# An antibody Fv against a bacterial DUF1902 protein

The binder covers a surface of a bacterial DUF1902 domain-containing protein where strands, loops and a helical face meet. Exposed backbone and nonpolar side chains lie among several acidic groups.

Target sequence: MEYVVTIAWDGEANVWTASSDDVKGLVLEAGSIDALMERVRHAVPELLTLNKQNTDDRTVLHFYIEKSERMYA

Starting Fv: VH: EVQLVQSGAEVKKPGASVKVSCKASGYSLLEIRIHWVRQAPGQGLEWIGGIEPLLDYTFYRRKFQGRVTMTADTSTSTVYMELSSLRSEDTAVYYCARSLVQKPQYFDYWGQGTLVTVSS VL: DVQVTQSPSSLSASVGDRVTITCRSSQSNSQSSGKVSISWYLHKPGKAPQLLIYEVSKRASGVPDRFSGSGSGTDFTLTISSLQPEDFATYYCQQSYGTRFTFGQGTKVEIK

In silico complex, binder last:
């Protein structure tokens, strides 16, 4: 099973956020990408179990990271 | 039946701390997020932050970062909010409210509210 | 923080009137609006707030069908098709974005 996790910068809150259409209820934040990915790795198994979604040793998380910045600010 | 029952009213002096409890029944704390929202006299609703016990995860509005701590005790199905360094403008009714972990974008049930009065 | 502005701040209406309250999300230069959800709450003095509408337009359990929500983009509306005496209250819109929430300032509805 492959689950997509999107990581994006929230400029209003000055944090990195994680969300997923594949992992129901995944909405998390952290001050750094490394901290956020660690939090996501711990959260996904718990959420998949709560949601009765497939969890096995072949489960893959795909992280997509996006940030936009103004070029001439 | 889903219920959120809060602890009673508190009177505090400036500089003190207050700890308000919110006991959930009808659902496991592991299935929900608990949020805290306050309303000062004559003001609207203000979101403070929340906790997701399943993930041991707290998230606070920046305004309250450093003054608020939220904890959960799953064995008693109770969430606590502690607000420190109280000022008179912290006088408000404090509500706990829940969202489902699977639908975290809205609050479907609310506690009865706890009046916290900060006065000298 | 994302700002949410309600209009009007207060209104007076008669039983049977159609009432419309609007909620506008602020515009931002941030890269993404994320997953935005709009909810509406009813709040009476001495009572806990009550969810009326979630996910823009879905009525919460037990909410009469005279309440409806609509909107898209940055503009959202709560409509009460025929105001009843029990609808005297303050109404709040709430926007969610990521893990965070912002309430509008409220609209007080008074029955003439």
């Amino acid at each position: 099973m492959e689950y997509v996790v999107t990581i994006a910068w929230d400029g209003e809150a000055n944090v990195w956020t994680a969300s997923s259409d594949d992992v129901k209820g995944l909405v998390l934040e952290a001050g750094s990408i490394d901290a956020l990915m660690e939090r996501v790795r711990h959260a996904v198994p718990e959420l998949l179990t709560l949601n009765k979604q497939n969890t096995d040793d072949r489960t893959v998380l795909h992280f997509y990271i996006e940030k936009s910045e103004r070029m001439y600010a | 039946e889903v219920q959120l029952v809060q602890s009673g009213a508190e009177v505090k002096k400036p500089g003190a701390s207050v700890k308000v409890s919110c006991k959930a029944s009808g659902y496991s704390l592991l299935e929900i997020r608990i949020h805290w929202v306050r309303q000062a006299p004559g003001q609207g609703l203000e979101w403070i932050g929340g906790i997701e016990p399943l993930l041991d995860y707290t998230f606070y509005r920046r305004k309250f970062q450093g003054r608020v701590t939220m904890t959960a005790d799953t064995s008693t199905s109770t969430v606590y909010m502690e607000l420190s360094s109280l000022r008179s403008e912290d006088t408000a009714v404090y509500y706990c409210a829940r969202s489902l972990v699977q639908k975290p974008q809205y609050f479907d049930y609310w506690g009865q509210g706890t009046l916290v009065t900060v006065s000298s | 923080d994302v700002q949410v502005t309600q209009s009007p701040s207060s209104l007076s209406a008669s039983v049977g009137d159609r009432v419309t309250i609007t909620c506008r999300s602020s515009q931002s230069n941030s890269q993404s609006s994320g997953k935005v959800s709009i909810s509406w709450y009813l709040h009476k003095p001495g009572k806990a707030p009550q969810l009326l509408i979630y996910e823009v337009s879905k009525r919460a359990s037990g909410v009469p069908d005279r309440f409806s929500g609509s909107g898209s983009g940055t503009d959202f509306t709560l409509t009460i098709s025929s105001l009843q005496p029990e609808d005297f209250a303050t109404y709040y819109c709430q926007q969610s974005y990521g893990t965070r929430f912002t309430f509008g300032q409220g609209t007080k509805v008074e029955i003439k």

All structures and changes in binding described here are predictions, not measurements. Binder residues carry H: or L: for the heavy or light chain and are numbered sequentially along each; target residues have no prefix.

Initially, H:Arg33, H:Tyr57, L:Thr99 and L:Arg100 engage the strand from Val27 to Glu29, while H:Leu54, H:Leu55, H:Val101 and H:Gln102 meet the helical face. Each candidate is made from and compared with the working design, the best so far, and its replacements carry forward only if it outperforms that design in silico.

## 1. L:Gln31 to Pro and L:Lys35 to Gly

This CDR-L1 pair is predicted to be tolerated, without benefit. L:Pro31 gives up a glancing contact with Ser68, and L:Gly35 loses the salt bridge to Asp21. That bridge appears dispensable, as ion pairs exposed to water often are.

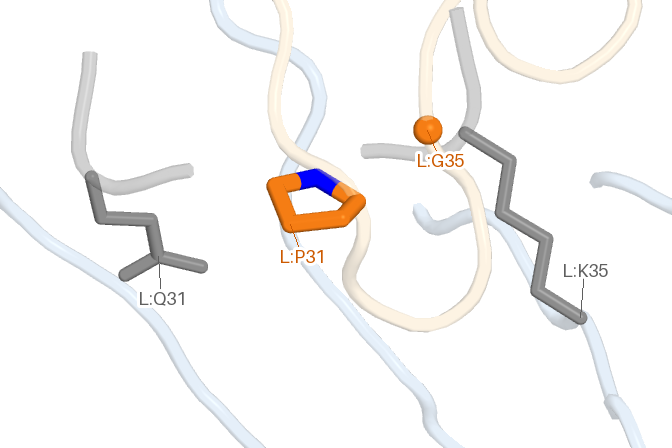
L:Gln31 to Pro and L:Lys35 to Gly, with old side chains (gray) overlaid on the new pose (orange) and no target residues (otherwise blue) near enough to draw. These views use one predicted model apiece and draw its polar contacts as dashes; a bond that most other predictions lack is treated as absent in the text.

## 2. H:Gln102 to Tyr and L:Gln31 to Asp

These replacements are predicted to be severely damaging. In the working design, H:Gln102 of CDR-H3 rests against Lys24 and hydrogen-bonds to Asn51, while L:Gln31 grazes Ser68. The candidate cannot be placed reliably on the target, so contacts neither explain the loss nor assign it to either replacement.

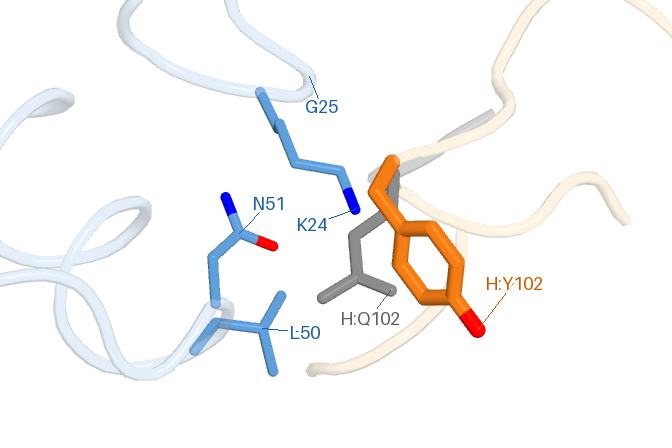
H:Gln102 to Tyr, with Lys24, Gly25, Leu50 and Asn51.

## 3. L:Gln31 to Glu

Predicted affinity is essentially unchanged. The glutamate trades a faint contact with Ser68 for a salt bridge to Arg70. Elsewhere, H:Leu54 reaches Leu50, and the L:Asp1 backbone loses its hydrogen bond to Glu12. The new charge pair brings no evident net gain.

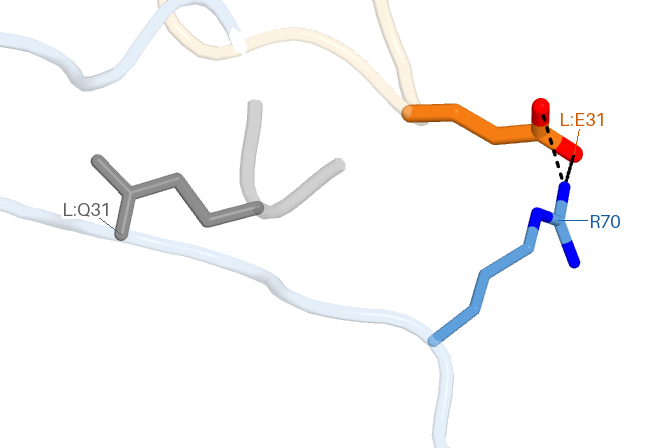
L:Gln31 to Glu beside Arg70, with the old binder overlaid on the new pose.

## 4. H:Ile32 to Glu

The replacement is computed to be neutral. Neither side chain at this CDR-H1 position keeps contact with the target, which may explain why exchanging a hydrocarbon for a charge matters so little.

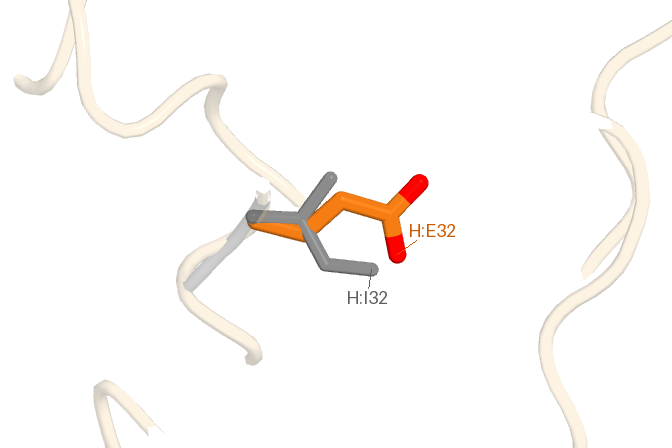
H:Ile32 to Glu, with no target residue in drawing range.

## 5. H:Leu30 to Phe, H:Leu54 to Val and L:Ser28 to Ile

This candidate underperforms in silico. H:Leu54 in CDR-H2 lies against Glu46, which the shorter valine scarcely reaches. H:Phe30 loses a marginal contact with Leu50, and neither L:Ser28 nor L:Ile28 engages the target.

H:Pro104 gains packing against Gly25 and Val27, but H:Leu55 loses it at Glu46, H:Val101 at Leu50 and H:Gln102 at Lys24. A loosened fit on the helical face is a plausible cause, though no single replacement is isolated.

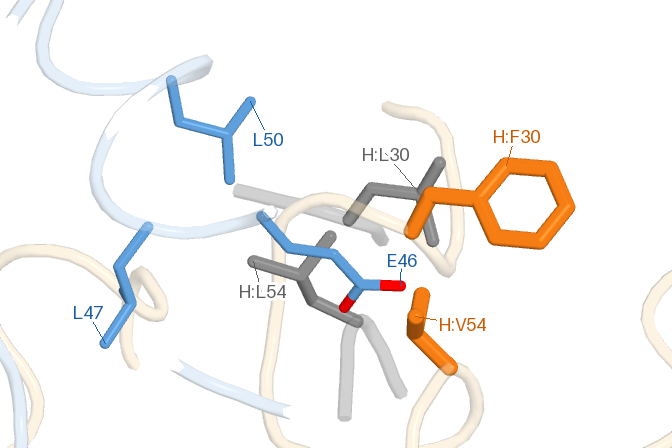
H:Leu54 to Val and H:Leu30 to Phe, with Glu46, Leu47 and Leu50.

## 6. H:Ile32 to Ala, L:Ser33 to Pro and L:Tyr97 to Lys

The combination is predicted to strengthen binding and becomes the working design. In CDR-L3, L:Tyr97 leans on Asp10, whereas L:Lys97 forms a salt bridge with it. The other two positions make no lasting contact before or after. H:Leu54 also gains Leu50, while L:Asp1 loses its bond to Glu12.

A cation suits this acidic patch, and proline may stiffen CDR-L1, but the contributions cannot be separated.

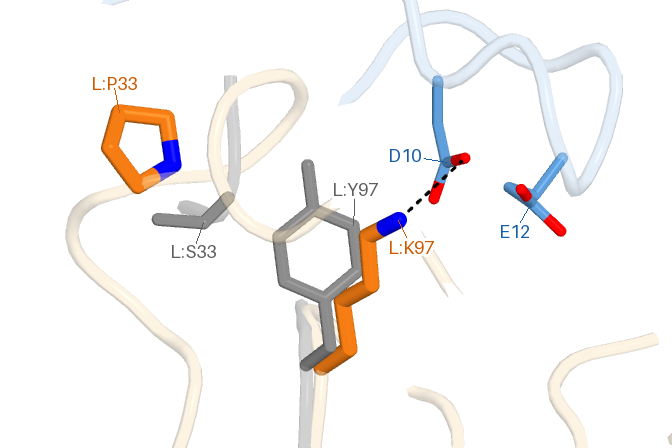
L:Ser33 to Pro and L:Tyr97 to Lys, with Asp10 and Glu12.

## 7. H:Pro104 to Leu and L:Gln31 to Pro

Predicted affinity is higher, and both replacements are kept. H:Pro104 in CDR-H3 only brushes Val27; leucine extends across Gly25 and Val27. L:Pro31 settles against Ser68, where glutamine skims Trp9 and Ser68. L:Lys97 gains a salt bridge to Glu12, and H:Gln102 loses packing against Asn51.

Lacking a side chain, Gly25 leaves room beside Val27, and covering this patch with leucine may contribute to the gain.

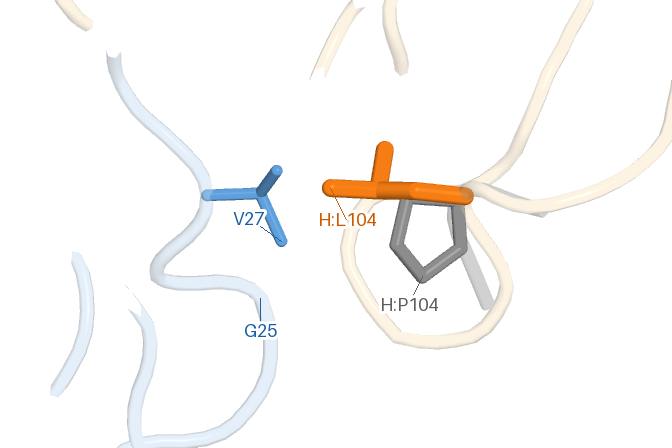
H:Pro104 to Leu, with Gly25 and Val27.

## 8. L:Asn29 to Tyr

Predicted binding holds level, so the working design stands. The asparagine in CDR-L1 has only a tenuous contact with Arg70, and the larger ring finds no stable partner. L:Pro33 now meets Asp21, without apparent benefit.

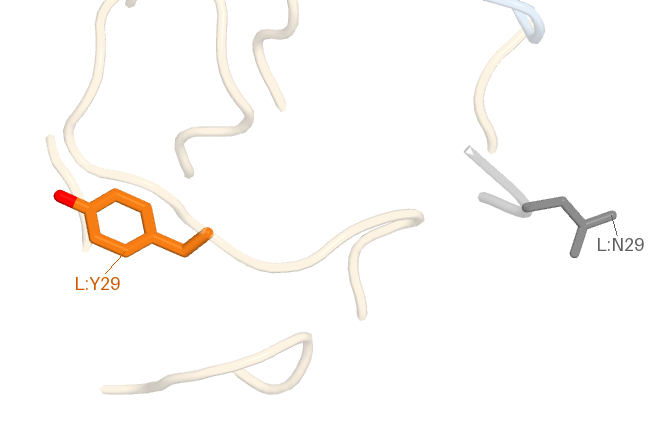
L:Asn29 to Tyr, with the old binder overlaid and no target residue close enough to show.

## 9. H:Leu104 to Trp, L:Ser28 to Thr and L:Pro31 to Ser

Together these are predicted to be tolerated, but no better. H:Trp104 covers Gly25 and Val27 as leucine does, suggesting room for a larger nonpolar group. L:Thr28 retains only a trace of serine's packing and backbone hydrogen bonding with Glu12, and L:Ser31 lets go of Ser68. These losses could mask a benefit from tryptophan.

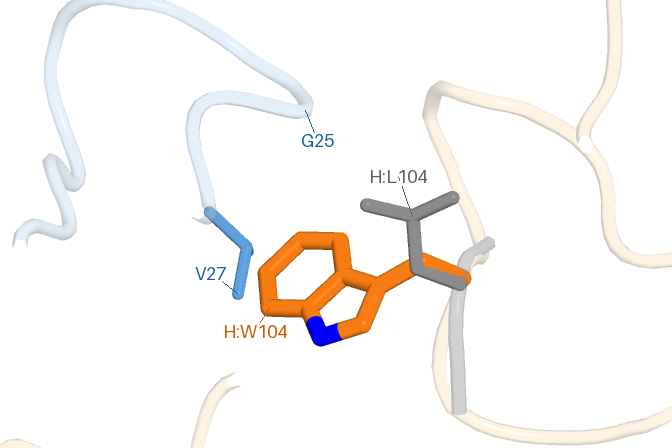
H:Leu104 to Trp, with Gly25 and Val27.

## 10. H:Tyr57 to Phe

This lone CDR-H2 replacement is computed to be favorable and joins the working design. Tyrosine lies against Leu28 and Arg39 and hydrogen-bonds to the Glu29 backbone. Phenylalanine forfeits the bond and packs against all three residues.

Only the hydroxyl differs, so its bond may not repay the cost of shedding water, or the ring may seat better without it.

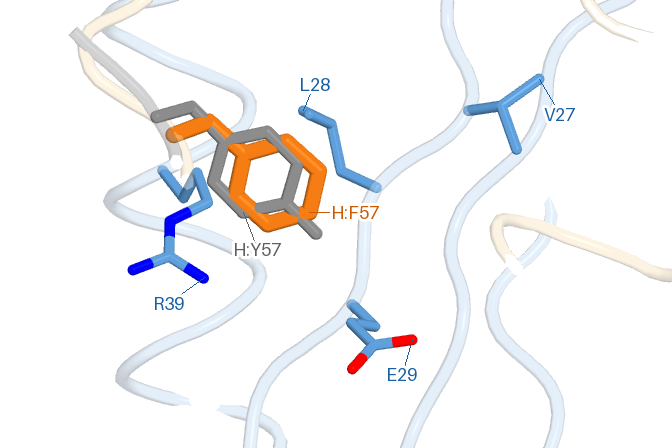
H:Tyr57 to Phe, with Val27, Leu28, Glu29 and Arg39.

## 11. L:Asn29 to Tyr and L:Pro31 to Gln

The candidate matches the working design in silico and is set aside. A backbone hydrogen bond between L:Asn29 and Arg70 disappears, as does the packing of L:Pro31 against Ser68 and Arg70. Neither new residue holds a contact, so this edge of the interface seems to contribute little.

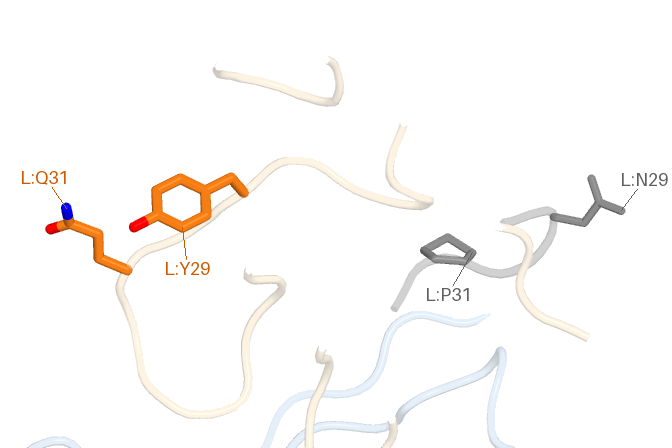
L:Pro31 to Gln and L:Asn29 to Tyr, with the old binder overlaid and no target residue in range.

## 12. L:Ser28 to Arg and L:Ser32 to Trp

No clear change in affinity is predicted. L:Ser32 contacts Asp10 and hydrogen-bonds to the Gly11 backbone; tryptophan instead lies against Thr17 and Val27, perhaps an even exchange of polar contact for buried surface. L:Arg28 loses a slight contact with Glu12 and forms no salt bridge despite its complementary charge.

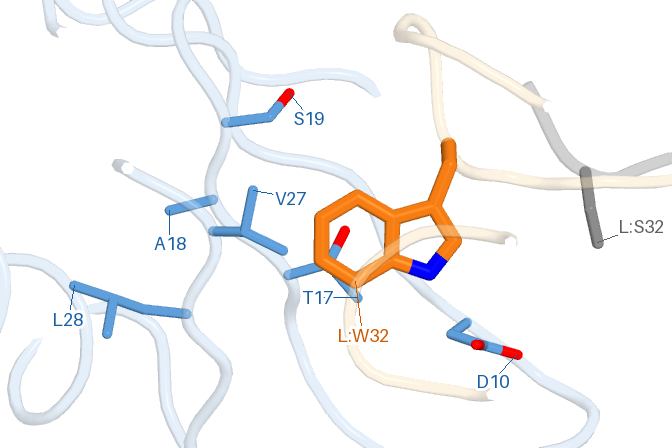
L:Ser32 to Trp near Asp10, Thr17 and Val27, with the old binder overlaid.

## 13. H:Leu54 to Asn, H:Gln102 to Trp and L:Ser32 to Tyr

This set is predicted to weaken binding. H:Leu54 fits against Glu46 and Leu50, which the polar asparagine hardly meets. H:Trp102 keeps a hydrogen bond to Asn51 but shifts its packing from Lys24 to Leu50. L:Tyr32 leaves Asp10 and Gly11 for a light touch on Glu66.

As in candidate 5, losing H:Leu54 accompanies a decline, although the other replacements may share responsibility.

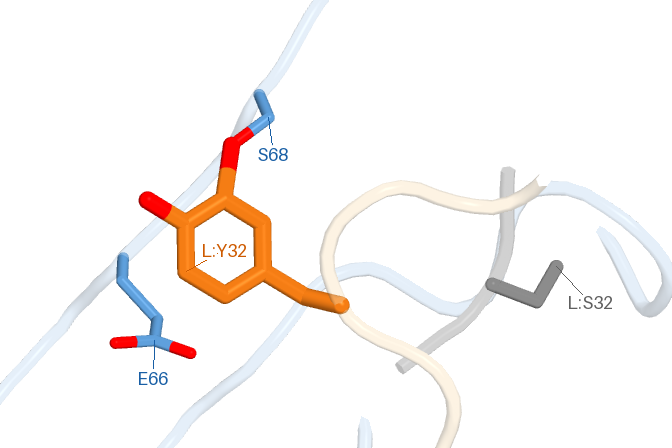
L:Ser32 to Tyr near Glu66 and Ser68, with the old binder overlaid.

## 14. H:Phe57 to Trp, H:Gln102 to Phe and L:Asn29 to Ser

The trio is predicted to be tolerated, with no advantage. H:Trp57 preserves the ring contacts with Leu28, Glu29 and Arg39, while L:Ser29 loses the bond to Arg70. H:Phe102 cannot hydrogen-bond to Asn51 but spreads across Lys24, Gly25, Leu50 and Asn51, possibly compensating. Aromatic bulk here is therefore unlikely by itself to explain candidates 2 and 13.

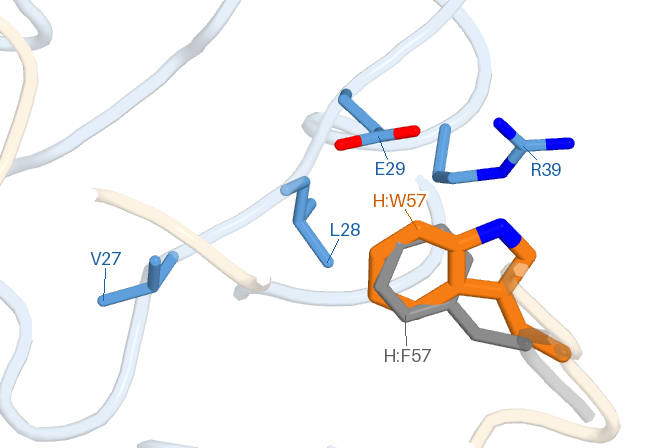
H:Phe57 to Trp, with Val27, Leu28, Glu29 and Arg39.

## 15. L:Gly98 to Phe and L:Arg100 to Val

This CDR-L3 pair is computed to be unfavorable. L:Arg100 rests on Ala13 and forms a salt bridge with Glu29; valine does neither. L:Phe98 reaches Thr17, Ala18, Val27 and Leu28, where glycine merely grazes Val27. The added packing may fail to offset the lost arginine, or replacing glycine may itself strain the loop.

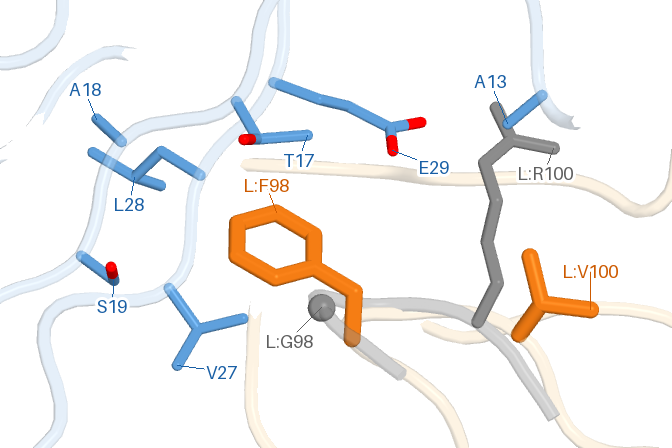
L:Gly98 to Phe and L:Arg100 to Val, with Ala13, Thr17 through Ser19 and Val27 through Glu29.

## 16. H:Glu52 to Ala

Predicted affinity stays about the same. Shortening this CDR-H2 side chain removes a marginal contact with Leu47, and H:Arg33 gains a hydrogen bond to the Gly25 backbone. The glutamate appears to add little on balance.

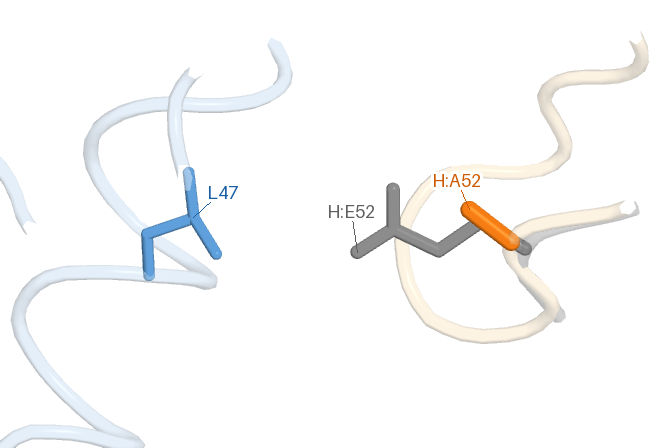
H:Glu52 to Ala, with Leu47.

## 17. L:Ser30 to Arg

The computed effect is neutral, and the replacement is not adopted. The serine in CDR-L1 just reaches Gly11, while arginine finds no persistent partner; H:Arg62 also loses its hydrogen bond to the Ala13 backbone. Unpaired positive charge seems to offer nothing here.

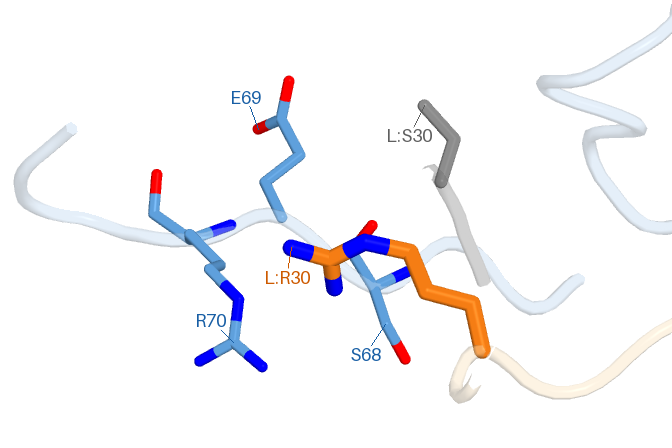
L:Ser30 to Arg near Ser68, Glu69 and Arg70, with the old binder overlaid.

## The resulting design and what the target favors

Candidate 10 is the best overall, with far higher predicted affinity than the starting Fv. It carries H:Ile32 to Ala, H:Tyr57 to Phe, H:Pro104 to Leu, L:Gln31 to Pro, L:Ser33 to Pro and L:Tyr97 to Lys.

Final Fv: VH: EVQLVQSGAEVKKPGASVKVSCKASGYSLLEARIHWVRQAPGQGLEWIGGIEPLLDFTFYRRKFQGRVTMTADTSTSTVYMELSSLRSEDTAVYYCARSLVQKLQYFDYWGQGTLVTVSS VL: DVQVTQSPSSLSASVGDRVTITCRSSQSNSPSPGKVSISWYLHKPGKAPQLLIYEVSKRASGVPDRFSGSGSGTDFTLTISSLQPEDFATYYCQQSKGTRFTFGQGTKVEIK

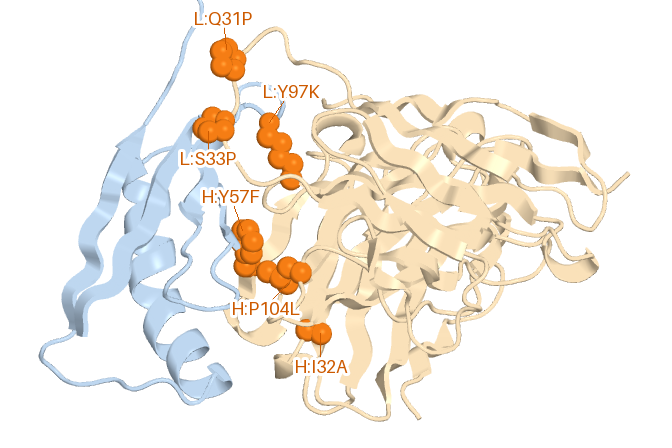
The whole final complex, with the target pale blue, the binder pale orange and side chains that differ from the start as orange spheres.

The predictions favor nonpolar cover from Gly25 to Glu29. The clearest preference is H:Phe57 over tyrosine, with H:Leu104 a probable contributor; tryptophan appears acceptable at either position. Polar contacts complete this region: H:Arg33 bonds to the Val27 backbone, and L:Thr99 and L:Arg100 to Glu29. Near Asp10 and Glu12, the models favor a cation placed to pair directly, as L:Lys97 is.

On the helical face, the favored design keeps aliphatic H:Leu54, H:Leu55 and H:Val101, with H:Gln102 bonding to Asn51. The predictions argue against a shorter or polar substitute for H:Leu54, against losing L:Arg100 while enlarging L:Gly98, and especially against combining H:Tyr102 with L:Asp31, though each warning rests on grouped replacements. They offer little reward for extra charge or bulk along CDR-L1.